User: The target is a CYTH domain-containing protein from Bacillales: MSQEIEIEFKNLLTKDEYLKLKNTYTNHKMITQENHYFDTPFFHLKDMGSALRIREKSYGFQLTLKQPVKEGILETHQKLTPSEAKDMLENGGLIAGEVSDLLVKAGIPIQEIIHFGSLKTDRIEVPLGNNLLVLDHSKYLNKEDFEMEFEVKDRIEGESIFKKLLSNYKIPVRKTDNKIKRFYQEKIRQAT

The starting design is an 81-residue minibinder: DEEERIKEILERLAEEFRAKGLDPSLRRIDYYDEETGKNYTVLLFAYKRKGKTYLAFRLEDPDGNPYFFDPNTDRLTVRRR

How does it sit on the target?

Expert: Its strands cover a target loop made of P41, F42 and F43. The binder's F45, Y47 and A56 rest on P41, while its A56, F68, D70 and R79 surround F42. Binder R58 and R79 form salt bridges with target D47. Binder L26 lies against target K187 and I188, and binder R49 hydrogen-bonds to the backbone of target Q111. However plausible, all structures and binding effects here are computed, not measured.

User: What does D70E do to the binder?

Expert: D70, on strand 4, rests against target F42. The mutant is a poorer predicted binder, so the starting design remains the current lead. No reliable pose emerges. Since the charge is unchanged, the extra length may be the problem.

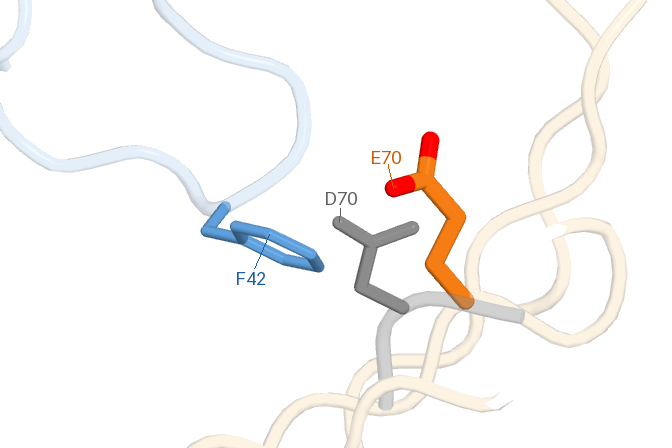
D70E beside target F42, with the old side chain gray, the new one orange and the target residue blue. Only one of the repeated predictions is pictured each time, with dashes for its possible hydrogen bonds; the text goes by what most predictions agree on, which may be fewer bonds.

User: What about S25N, L26F, E34P and F69V together?

Expert: L26 contacts target K187 and I188, F69 grazes target F42, and S25 and E34 have no lasting partner. This combination gives a poorer predicted binder and is dropped. It cannot be placed with confidence, and no single swap can be blamed.

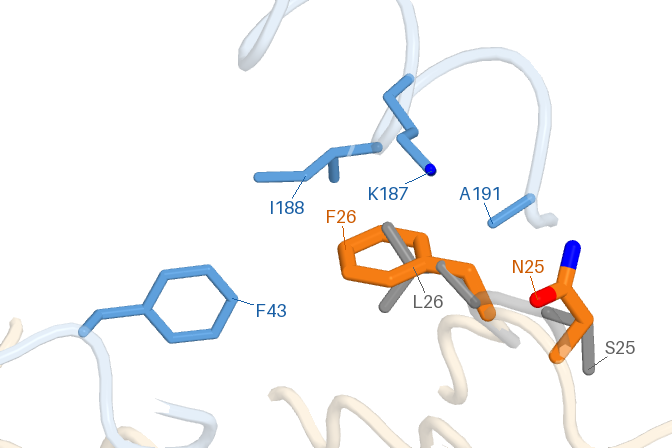
L26F and S25N with target F43, K187, I188 and A191.

User: And F57L with F68M?

Expert: F57, on strand 3, only brushes target F42, while F68, on strand 4, presses against it. The pair makes a better predicted binder and becomes the current lead. Both contacts persist, and the hydrogen bond to the F42 backbone passes from binder R79 to R58. Flexible methionine may fit around the target ring more easily, though neither swap is tested alone.

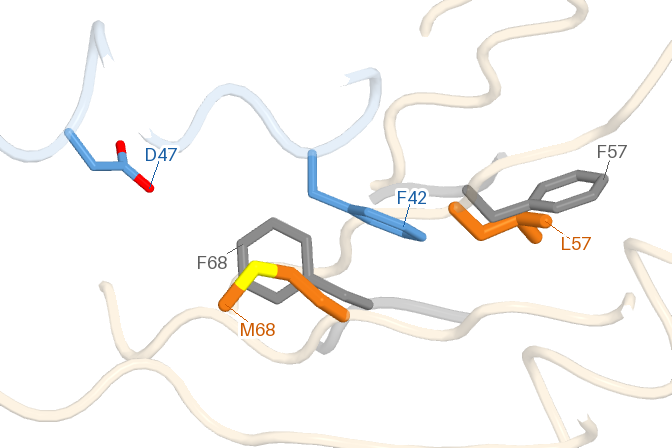
F68M and F57L with target F42 and D47.

User: What happens with F45N?

Expert: F45, on strand 2, lies against target P41 and I114 in the current lead. The mutant is a better predicted binder, and the swap is kept. N45 hydrogen-bonds to the P41 backbone, and binder L26 gains contact with target F43, although binder R58 now sits near the similarly charged target K46. A small amide that satisfies the loop's backbone probably suits this spot better than a bulky ring.

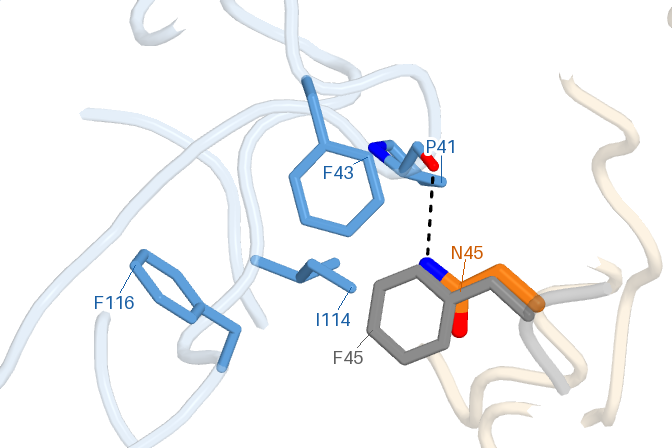
F45N with target P41, F43, I114 and F116.

User: How does L44P with N45Q fare?

Expert: L44 has no regular target contact, and N45 holds that bond to target P41. The result is a much poorer predicted binder, with no dependable pose, and is discarded. Proline removes a backbone hydrogen-bond donor and may distort strand 2, while glutamine may overshoot P41.

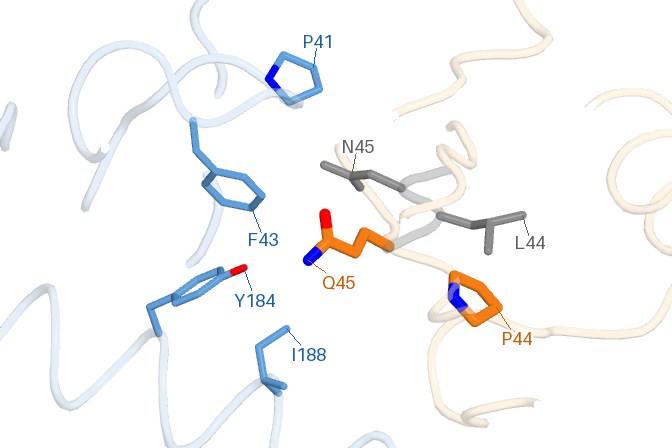
N45Q and L44P with target P41, F43, Y184 and I188.

User: What about R12E, S25G, E60D and F69W?

Expert: Only F69 reaches the target, skimming F42. This mutant is a better predicted binder, so all four swaps enter the current lead. W69 still only skims F42, and the other three make no steady contact. Elsewhere, binder K50 meets target N91, binder R58 is no longer close to target K46, and binder D70 nears the similarly charged target E112. These shifts do not clearly explain the gain.

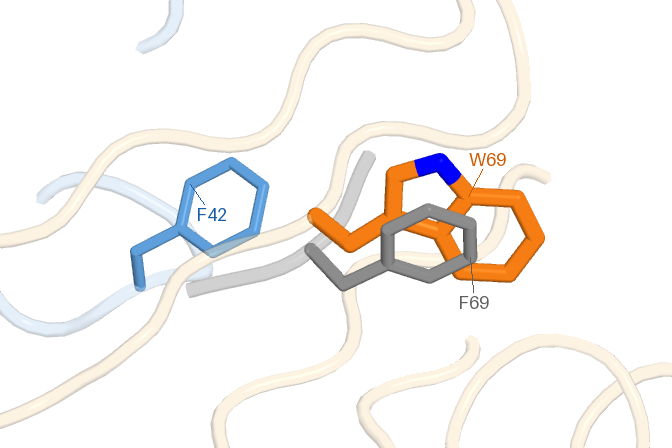
F69W with target F42.

User: What does L26F do on its own?

Expert: L26, on strand 1, now nestles among target F43, I188 and A191. Phenylalanine makes a poorer predicted binder, so leucine stays. The ring keeps F43 and A191 but trades I188 for K187, suggesting that it fits this nonpolar patch less well.

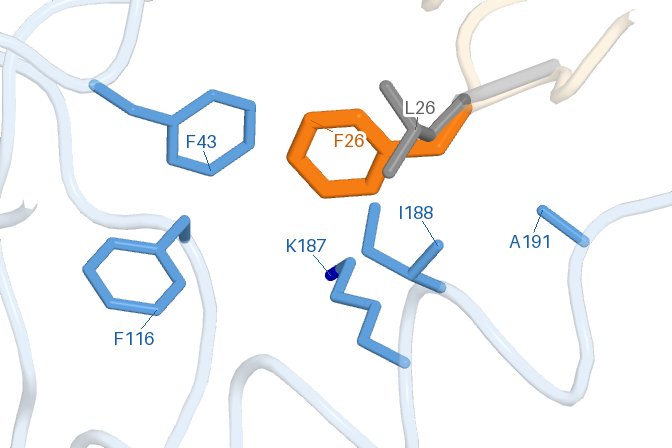
L26F with target F43, F116, K187, I188 and A191.

User: And K50L?

Expert: K50, in a binder loop, leans on target N91. The mutant is a comparable predicted binder, and the current lead stands. Leucine makes the same contact, which probably does not depend on charge.

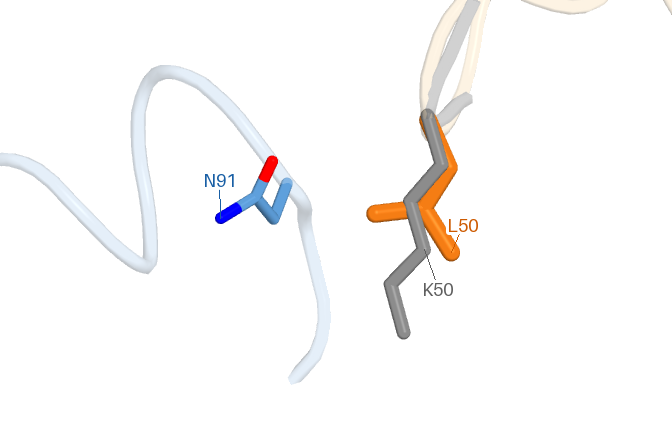
K50L with target N91.

User: How about L26V with R79K?

Expert: L26 sits against target F43, I188 and A191, while R79, on strand 5, by now only grazes target H44. Together the swaps yield a poorer predicted binder and are set aside. K79 still grazes H44, but V26 hardly reaches its patch. Valine's shorter side chain is the likely cause, though it is not isolated.

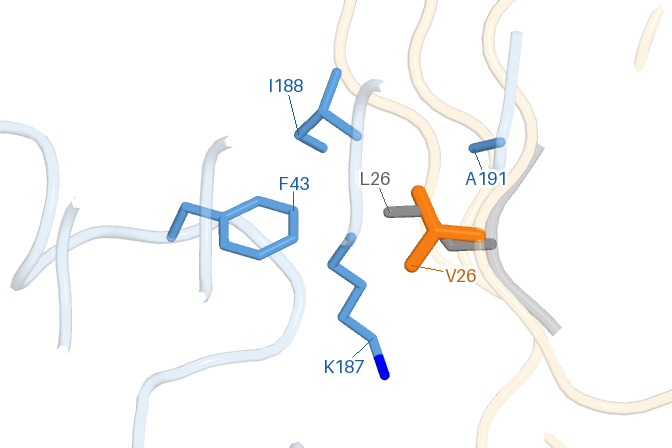
L26V with target F43, K187, I188 and A191.

User: What does R49E do?

Expert: R49, on strand 2, hydrogen-bonds to the backbone of target Q111, E112 and I113 and rests against E112. Reversing its charge produces a poorer predicted binder, so arginine remains. E49 loses those bonds and merely brushes target N91. Glutamate cannot donate hydrogen bonds to backbone carbonyls, and E112 may also repel it.

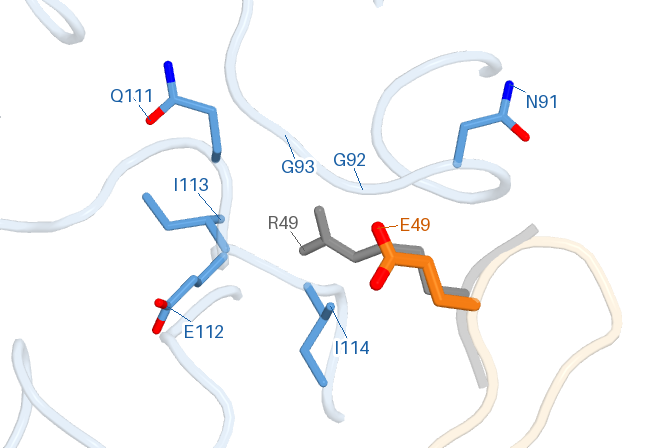
R49E with target N91, Q111, E112 and I113.

User: And R49Y with R79K?

Expert: R49 holds that same backbone stretch, and R79 lightly touches target H44. This is about as good a predicted binder as the current lead, which is retained. Y49 lies against target G92 and hydrogen-bonds to the backbone of target Q111, while K79 has no lasting contact. Tyrosine may compensate for arginine by combining a donor group with a ring that packs.

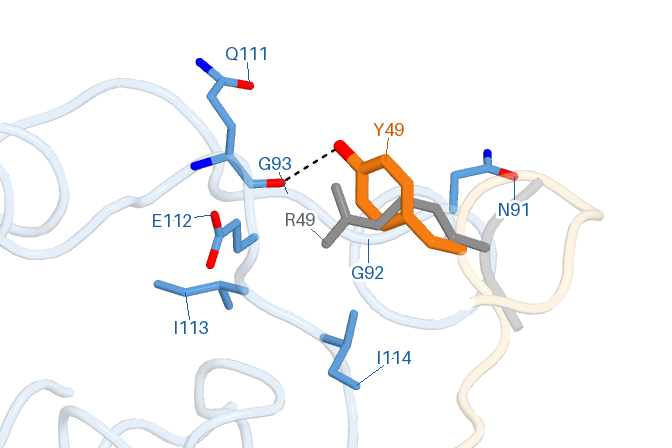
R49Y with target G92, Q111, E112 and I113.

User: What happens with R58N?

Expert: R58, on strand 3, bonds to the backbone of target F42 and forms a salt bridge with target D47. The mutant is a poorer predicted binder and is not kept. N58 touches target F42 and F43 but makes neither polar link, probably for lack of reach and charge. Binder L43 also loses target F43, and binder K50 loses target N91.

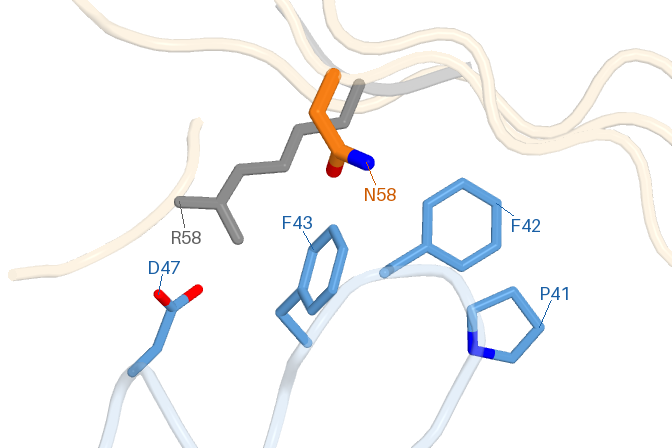
R58N with target P41, F42, F43 and D47.

User: What about L43F in the binder?

Expert: Binder L43, on strand 2, rests on target F43. The swap leaves a roughly equal predicted binder, and the current lead is unchanged. The new ring contacts target I188 instead, and binder N45 adds packing against target P41, so gains and losses may cancel.

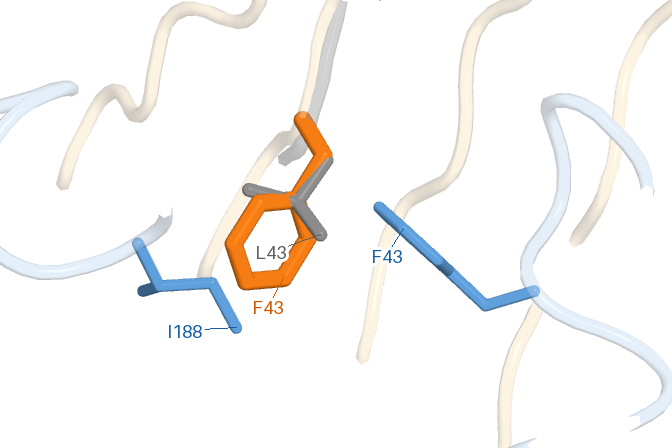
Binder L43F with target F43 and I188.

User: How does K50N with M68F turn out?

Expert: K50 contacts target N91, and M68 lies against target F42 and H44. The mutant is a far poorer predicted binder, and both swaps are dropped. N50 scarcely reaches N91, while F68 keeps both partners. The contacts do not explain so large a fall. A rigid ring may fit less well than methionine, consistent with the earlier F68M mutant, but both comparisons involve a second swap.

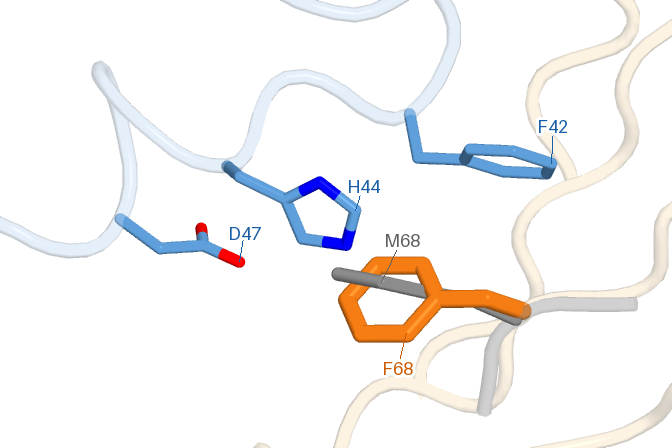
M68F with target F42, H44 and D47.

User: What about L26M, L43F, K50R and R79F?

Expert: Binder L26 and L43 share target F43, with L26 also on I188 and A191. K50 meets target N91, and R79 grazes target H44. The four swaps make a poorer predicted binder, so none is kept. M26 trades target A191 for K187, binder F43 adds target I188, R50 keeps N91, and F79 has no steady partner. Binder N45 also gains packing on target P41. Losing leucine at 26 may matter, as in other mutants there, but the cause is unresolved.

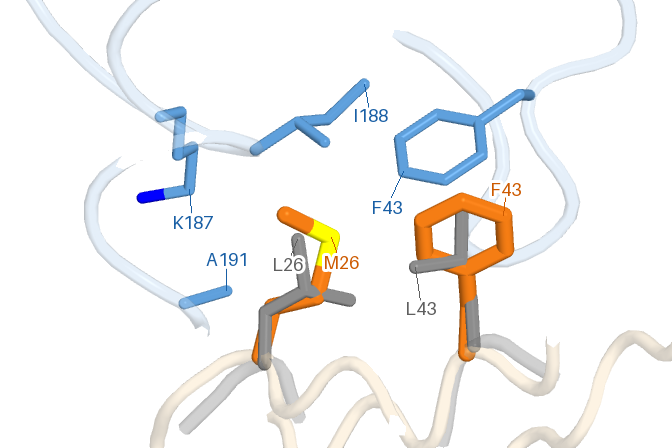
Binder L26M and L43F with target F43, K187, I188 and A191.

User: And L22P, N45L, A56L and L57F?

Expert: L22 has no regular contact, N45 bonds to target P41, A56 sits against target P41 and F42, and L57 brushes F42. This mutant is a much poorer predicted binder, and the current lead stands. No trustworthy pose is found. Leucine cannot make asparagine's side-chain hydrogen bond at 45 and may crowd the target loop at 56, but the effects cannot be separated.

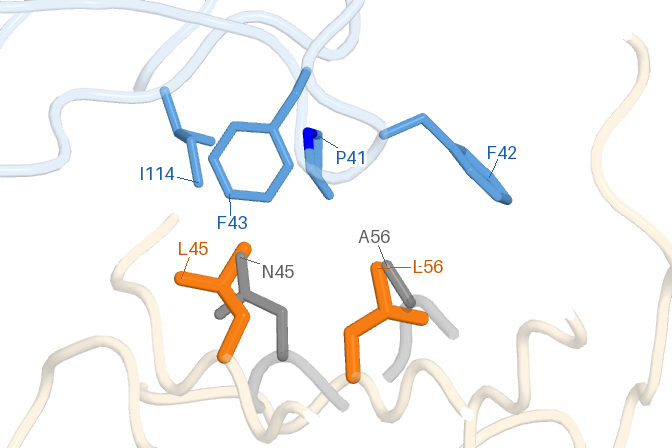
N45L and A56L with target P41, F42, F43 and I114.

User: Which design is best overall?

Expert: The one carrying R12E, S25G, F45N, F57L, E60D, F68M and F69W. It is a far better predicted binder than the start, with a confidently modelled interface.

Its sequence is: DEEERIKEILEELAEEFRAKGLDPGLRRIDYYDEETGKNYTVLLNAYKRKGKTYLALRLDDPDGNPYMWDPNTDRLTVRRR

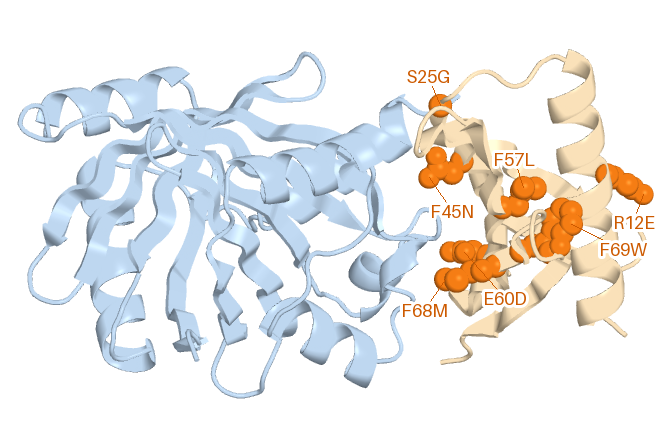
The final complex, with the target pale blue, the binder pale orange and side chains that differ from the start as orange spheres.

User: What does this target want from a binder?

Expert: The predictions favor strands that cover the target's P41 to F43 loop and hydrogen-bond to its backbone. On the binder, that means asparagine at 45 for target P41, and arginine at 58 for target F42 and D47. They also favor leucine at 26 for the patch of target F43, I188 and A191, and a hydrogen-bond donor at 49, arginine or possibly tyrosine, for the backbone around target Q111.

Binder Y47, A56, M68 and D70 complete the packing around P41 and F42, although Y47 is never varied, and the case for a small residue at 56 and a flexible one at 68 rests on combined swaps. Binder positions 43 and 50 tolerate phenylalanine and leucine, respectively.

The predictions argue against a negative charge at 49, a short neutral side chain at 58, a longer acid at 70 and a ring at 26 or 45. Less certainly, they disfavor a shorter side chain at 26, bulk at 56 and proline within strand 2.